An isoleucine in a surface loop of uL30, a protein of the bacterial large ribosomal subunit, was the most distinctive residue of this site, a hydrophobic side chain in a patch bordered by arginines and lysines. The design set against it was an 89-residue minibinder.

Target sequence: MSEQTPARRHKPSAASAPKGPTLKVTLVRSVIGYNRKQGEIVKGLGLRKIGHTVEVLDHPAMRGMIQKVRHMVTVADA

Starting binder sequence: SPDFTMTFIDEHDGQKIEYIVEKKGDNVTVTINFYNPVDPSDITEDDMENAAEEKAIVFGLKPGSYNITVIANFKDGTVKTLVLPKEDD

Co-folded model of the target and the binder:
């Protein structure tokens, strides 16, 4: 099961490479004082601590979630 | 390094929060005063730690170098306190 080191999961067979470029998302603001939905998005991205960076697939759905919390994170291409 | 006390107000999404950051030597106190009703059970210790570390970074305080006390004062009178000891004691 330990397949390839890239975080491959289930990939669409017909698309261009299912492992594409990623975004590095770093939490830079606490959730205190923001509405609950924004806090849930931050936690759903896997961001728990200030300065914590996660890599997410650069995909329109991911960019949409990141946009909703853009004031709480920084984004860099991986 | 100099001691200080700084106060600032964050207002966003209809919420108003006052932060008071006080540094005395190796001891930092971050007080969080909620102006709007917030259920204390919605604010976890991780949320308090993140708020304190966010403020420490804004003032250039190296993470882990200070004993940090976080005090959250809720409008209903509830007080939640978190102590984050300095690393490498």

All structures and binding outcomes described here were computed, and none was measured.

In the starting model, that isoleucine, target Ile32, lay against binder Ile17, Phe34, Ile43 and Asp47. The binder's first helix paired Asp47, Glu49 and Glu54 with target Lys43, Lys49 and Arg29, respectively. Each variant was made from the best design so far, called the reference, and compared with it.

The predicted consequence of mutating binder Asn50 to Val was weaker binding. From the first helix, the asparagine had packed against target Ser30, Lys49 and Ile50 and hydrogen-bonded to the backbone of Arg48 and Ile50. Valine has no side-chain amide to make those bonds, which may be why the variant could not be placed reliably on the target.

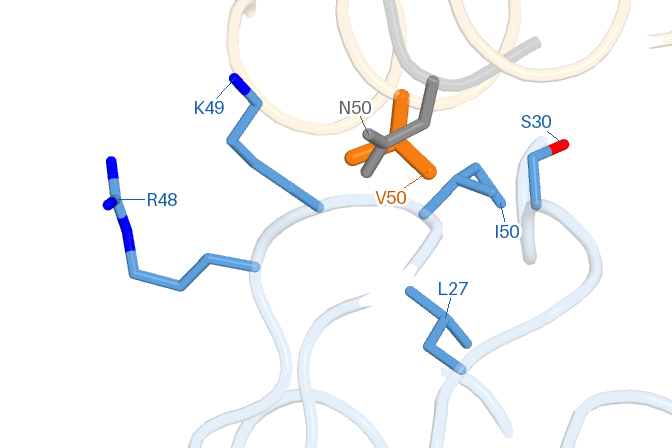
Binder Asn50 to Val, with the old side chain in gray, the new one in orange, and target Leu27, Ser30, Arg48, Lys49 and Ile50 in blue. The close-ups each come from a single predicted structure, whose polar contacts are dashed; some don't hold up in repeat predictions, and the text doesn't count them.

The Asp47 to Leu variant was a weaker predicted binder than the reference. This helix aspartate had rested on target Val31 and Ile32 while forming a salt bridge with Lys43. Leucine has a similar branched shape without the charge, so loss of the carboxylate was a plausible cause, although the new complex was too uncertain to inspect.

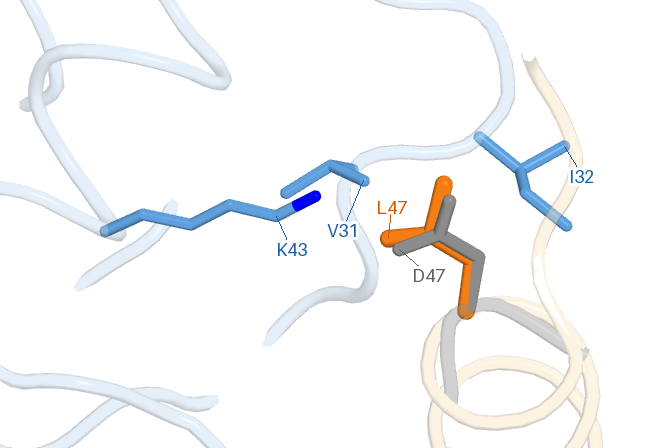
Binder Asp47 to Leu, laid onto the reference pose beside target Val31, Ile32 and Lys43.

Engineered into the reference, the Tyr35 to Lys mutation preserved predicted binding. Neither side chain at this binder loop position kept a steady hold on the target. Elsewhere, binder His12 lost its hydrogen bond to the backbone of target Gly33, and binder Gln15 no longer lay against that glycine, at no evident cost. The mutation was not kept.

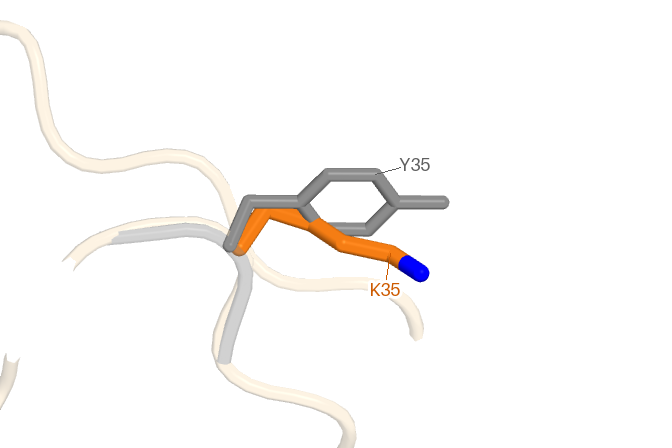
Binder Tyr35 to Lys, with the old binder laid onto the new pose and no target residue near enough to draw.

Binding after mutating binder Asp47 to Trp was computed to be weaker, and no dependable arrangement of the complex emerged. The large indole could not replace the salt bridge to target Lys43, and it may also have been hard to fit beside Val31 and Ile32.

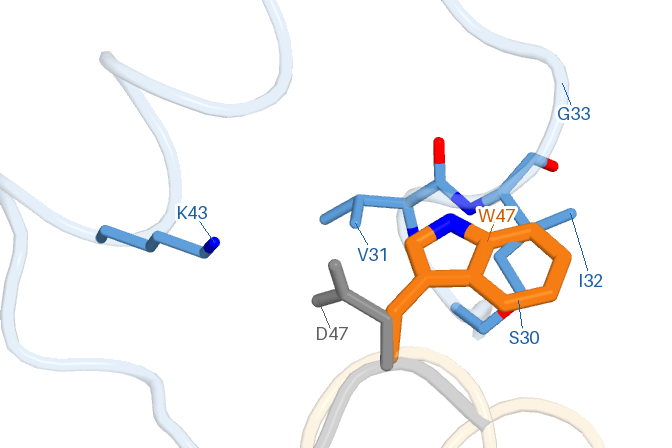
Binder Asp47 to Trp, superimposed on the reference pose with target Ser30, Val31, Ile32, Gly33 and Lys43.

Changing binder His12 to Asp weakened predicted binding. On the first strand, the histidine had lain against target Gly33 and Tyr34 and hydrogen-bonded to the Gly33 backbone. The variant's position on the target was unresolved, but a short, negatively charged side chain would probably be a poor partner for the tyrosine.

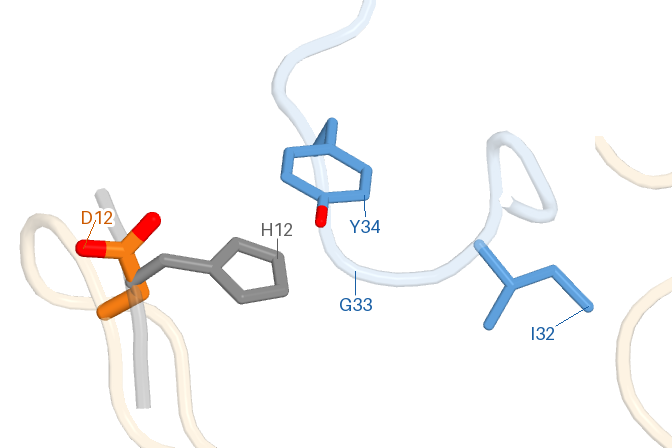
Binder His12 to Asp beside target Ile32, Gly33 and Tyr34.

The Ala51 to Met variant was modelled as a weaker binder than the reference. Ala51, in the binder's first helix, had only grazed target Ser30 and Ile32, and with methionine there the binder had no well-defined placement. Light contact need not mean there is room to fill, and the longer side chain may have crowded the target loop.

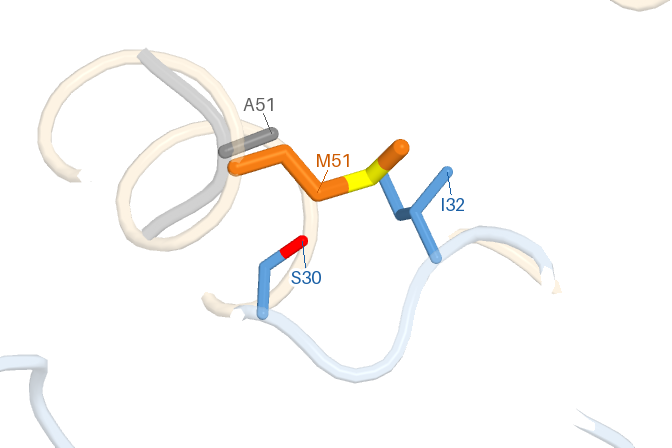
Binder Ala51 to Met, laid onto the reference pose next to target Ser30 and Ile32.

Introduced on the reference's second strand, the Tyr19 to Phe mutation left expected binding about the same. With or without its hydroxyl, the ring just brushed target Ile32. Binder Ile17 gained contact with target Gly33, and the binder's own Ile32 met target Ile32, but these brought no clear benefit and the tyrosine stayed.

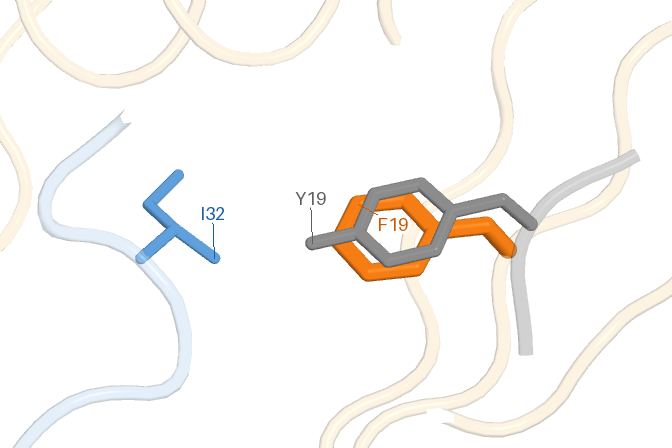
Binder Tyr19 to Phe near target Ile32.

Predicted binding after mutating binder His12 to Gly was weaker, with no trustworthy model of the complex. Glycine removed the side chain that had met target Gly33 and Tyr34, and it also tends to destabilize strands. Together with the aspartate result, this suggested that the position needed enough reach to pack against the target.

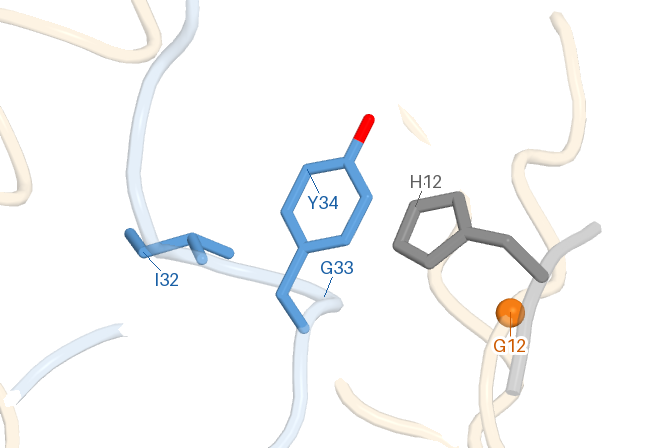
Binder His12 to Gly with target Ile32, Gly33 and Tyr34.

Mutating binder Thr78 to Ser had little consequence for computed binding. This fifth-strand position made no lasting contact with the target before or after, so losing a methyl group apparently mattered little. The reference was retained.

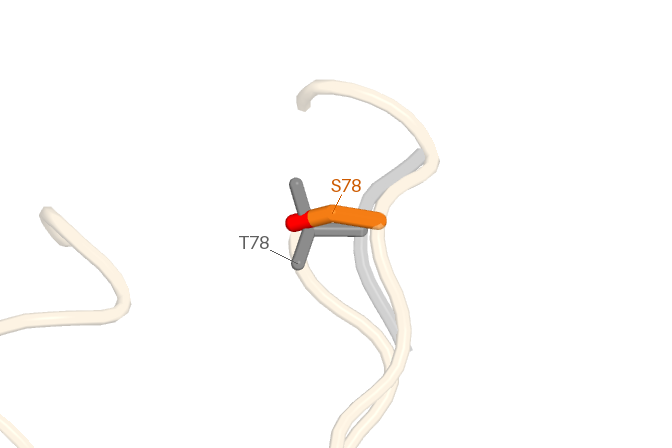
Binder Thr78 to Ser, with no target residue close enough to show.

The Asp47 to Val variant was predicted to bind more weakly than the reference, and its docking was uncertain. Small, medium and large hydrophobic replacements had now all fared worse. Size alone therefore seemed a less likely explanation than loss of the carboxylate facing target Lys43.

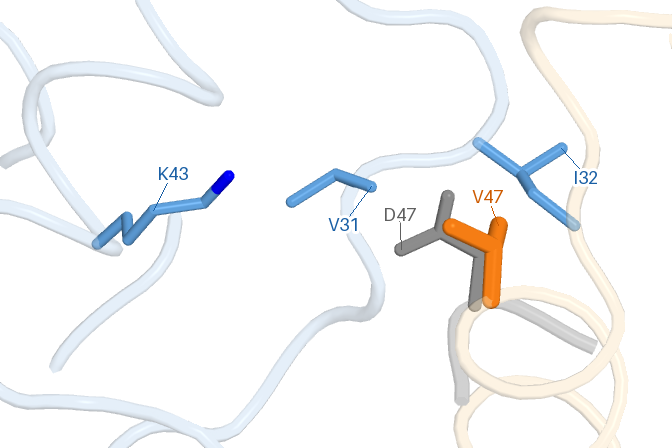
Binder Asp47 to Val beside target Val31, Ile32 and Lys43.

Built into the reference's first helix, the Glu54 to Trp mutation loosened modelled binding. The glutamate had lain along target Arg29, formed a salt bridge with it, and hydrogen-bonded to both the backbone and side chain of Ser30. Tryptophan can stack on arginine but cannot accept hydrogen bonds as a carboxylate does, which may explain why no convincing complex appeared.

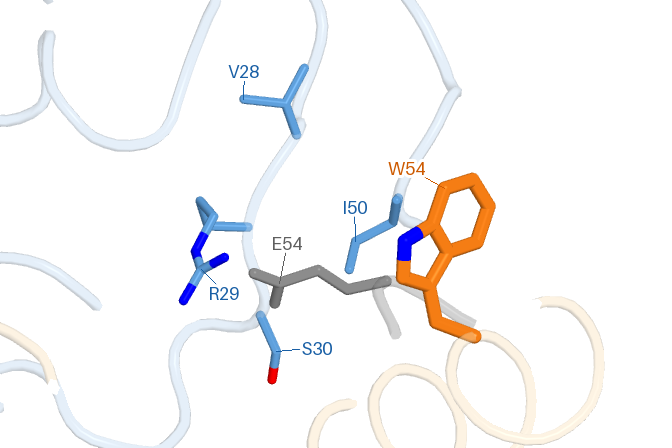
Binder Glu54 to Trp among target Val28, Arg29, Ser30 and Ile50.

Binding after changing binder Glu54 to Thr was expected to be weaker. The new contacts could not be read with confidence. Threonine is polar but short, uncharged and less suited to a helix, so it probably could not engage target Arg29 and Ser30 as glutamate had.

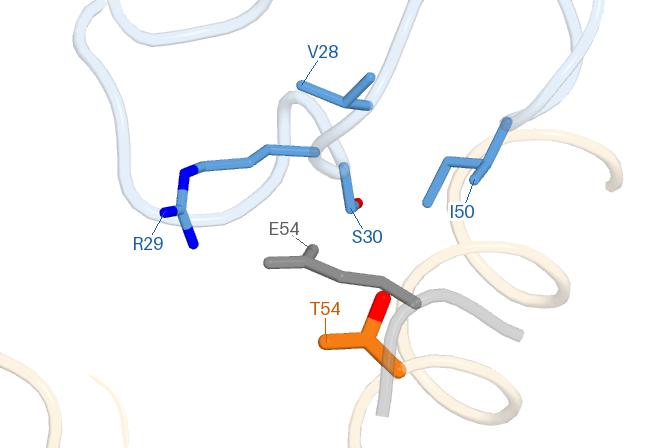
Binder Glu54 to Thr with target Val28, Arg29, Ser30 and Ile50.

The computed effect of mutating binder Glu54 to Tyr was weaker binding, again without a settled orientation on the target. Tyrosine offered both length and a hydroxyl, yet did not stand in for glutamate. The common thread at this position appeared to be loss of the charged hydrogen-bond acceptor next to target Arg29 and Ser30.

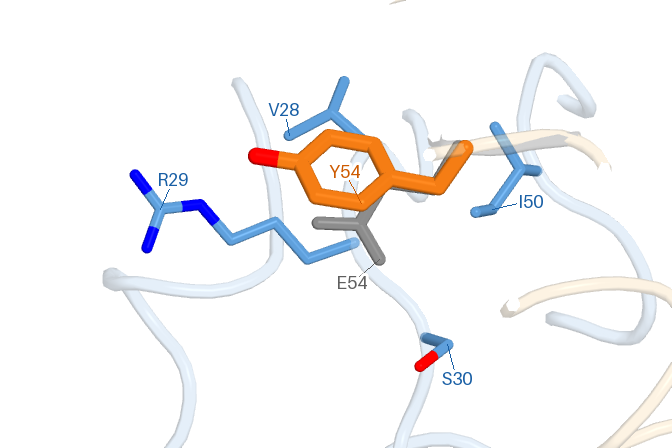
Binder Glu54 to Tyr near target Val28, Arg29, Ser30 and Ile50.

The Phe59 to Val variant was a stronger predicted binder than the reference. Neither residue at this position in the binder's first helix touched the target consistently, so the contacts did not explain the gain. Val59 was carried forward in the new reference.

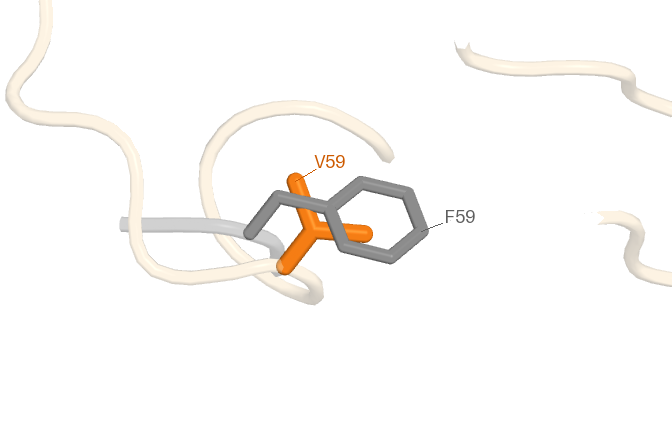
Binder Phe59 to Val, with no target residue within drawing distance.

Added to that reference, the Ile17 to Thr mutation tightened predicted binding. The isoleucine on the binder's second strand had packed against target Ile32, whereas the smaller, more polar threonine only skimmed Ile32 and Gly33. Binder Tyr19 and Ile32 now packed against target Ile32, and binder Asp13 gained a hydrogen bond to target Gln38, while binder His12 lost its hold on target Gly33. The benefit may have come from neighbors settling around a smaller side chain. This variant became the reference.

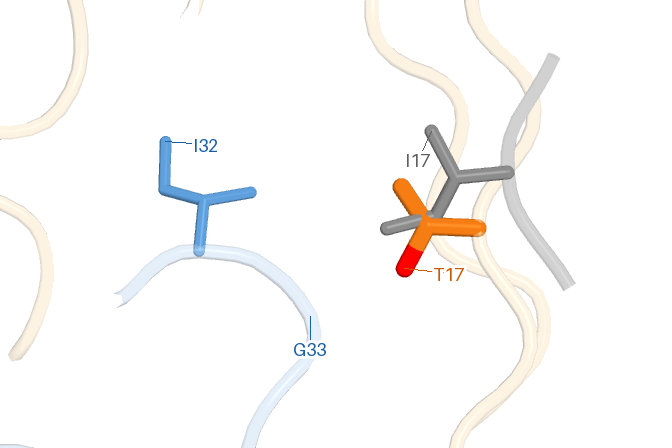
Binder Ile17 to Thr beside target Ile32 and Gly33.

Binding after mutating binder Asp42 to Phe was predicted to be much stronger. In the reference, this loop aspartate had touched target Arg36 and formed a salt bridge with it. Phenylalanine spread along the target helix over Arg36, Gly39, Glu40 and Lys43, and its backbone hydrogen-bonded to Lys43. A helical glycine leaves a shallow hollow, and the long side chains around it can line that hollow with methylene groups, which probably suited a flat ring.

The charge pairing with target Arg36 also survived, because binder Asp39 took it over. Binder Asp46 gained packing against target Lys49, as did binder Glu54 against target Ile50. Phe42 joined Thr17 and Val59 in the reference.

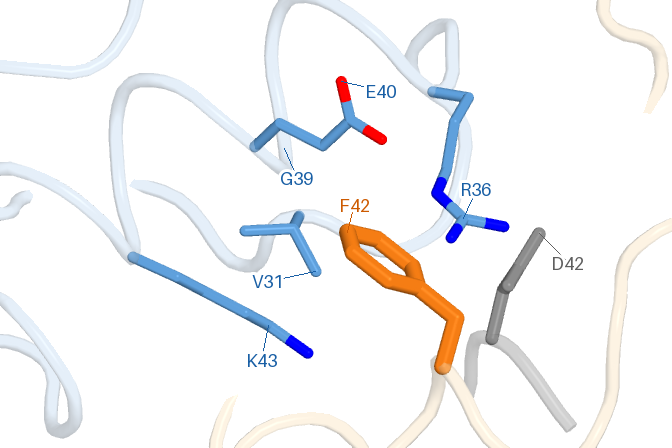
Binder Asp42 to Phe with target Val31, Arg36, Gly39, Glu40 and Lys43.

The modelled consequence of mutating binder Asp46 to Trp was much weaker binding. From the first helix, the aspartate had packed against target Arg48 and Lys49 and formed salt bridges with both, while tryptophan kept only the packing on Arg48. Binder Glu54 gained a hydrogen bond to target Ser30, but binder Gln15, Asp39 and Phe42 lost their respective contacts with target Asn35, Arg36 and Gly39. Trading charge for bulk here seemed to disturb the wider interface, and Asp46 stayed.

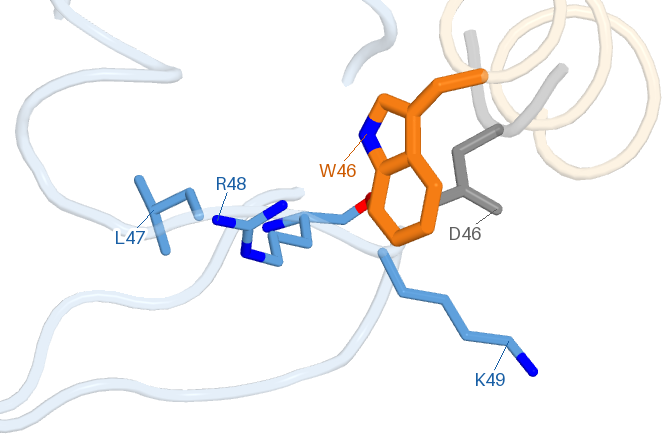
Binder Asp46 to Trp next to target Leu47, Arg48 and Lys49.

The His12 to Lys variant was about level with the reference in predicted binding. Lysine kept the packing against target Tyr34 and restored the hydrogen bond to the backbone of target Gly33, which binder Gln15 also touched again. This fitted the idea that the position needed reach, although aspartate and glycine had been tried in an earlier reference. With no clear gain, the histidine was retained.

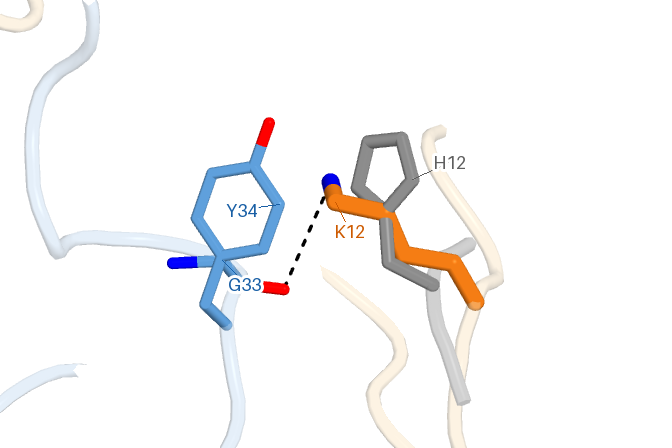
Binder His12 to Lys beside target Gly33 and Tyr34.

Placed in the reference, the Asp47 to Gly mutation greatly loosened computed binding and left the binder's position in doubt. The aspartate had packed against target Val31 and Ile32 and paired with Lys43, and by now it also had a backbone hydrogen bond to Ser30. Like every other replacement here, glycine removed the carboxylate. It also gave up side-chain packing and may have destabilized the helix.

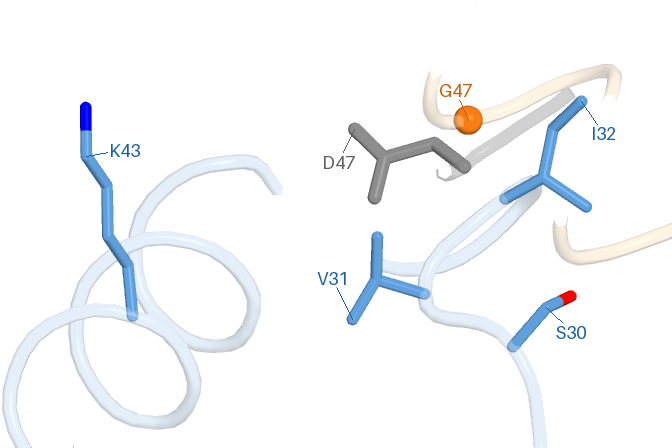
Binder Asp47 to Gly with target Ser30, Val31, Ile32 and Lys43.

The best design overall carried Phe59 to Val, Ile17 to Thr and Asp42 to Phe. Its interface was modelled with confidence, and its predicted binding was far stronger than that of the starting design.

Final binder sequence: SPDFTMTFIDEHDGQKTEYIVEKKGDNVTVTINFYNPVDPSFITEDDMENAAEEKAIVVGLKPGSYNITVIANFKDGTVKTLVLPKEDD

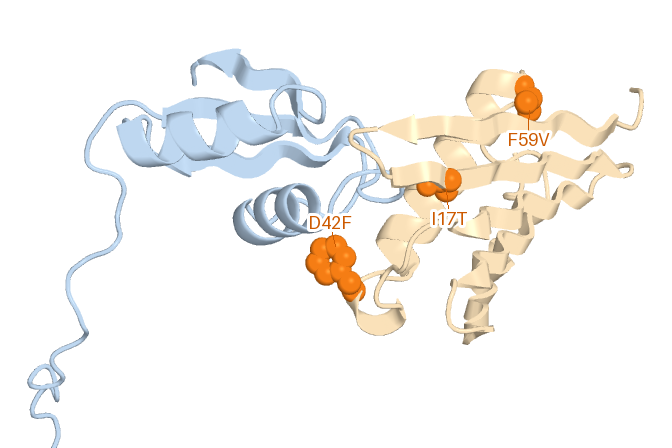
The whole final complex, with the target in pale blue, the binder in pale orange, and the mutated side chains Thr17, Phe42 and Val59 as orange spheres.

The predictions favored a binder that surrounded target Ile32 with hydrophobic side chains and met the basic border with carboxylates. Binder Tyr19, Ile32, Phe34, Ile43 and Ala51 supplied the hydrophobic surface, and smaller residues did better at two nearby binder positions, threonine over isoleucine at 17 and alanine over methionine at 51. On the binder helix, the models preferred Asp46 facing target Arg48 and Lys49, Asp47 facing target Lys43, Glu54 facing target Arg29 and Ser30, and the Asn50 amide bonded to the target backbone. Binder Asp39 and Glu49 also made salt bridges, but their importance was not tested.

The largest predicted gain came from an aromatic ring at binder position 42, lying over target Gly39. Binder position 12 accepted histidine or lysine against target Tyr34, and valine was favored at binder position 59 for reasons the contacts did not reveal. The predictions argued against aspartate or glycine at binder position 12, extra bulk at 51, and giving up the carboxylates at 46, 47 and 54 or the amide at 50, even for large hydrophobic side chains.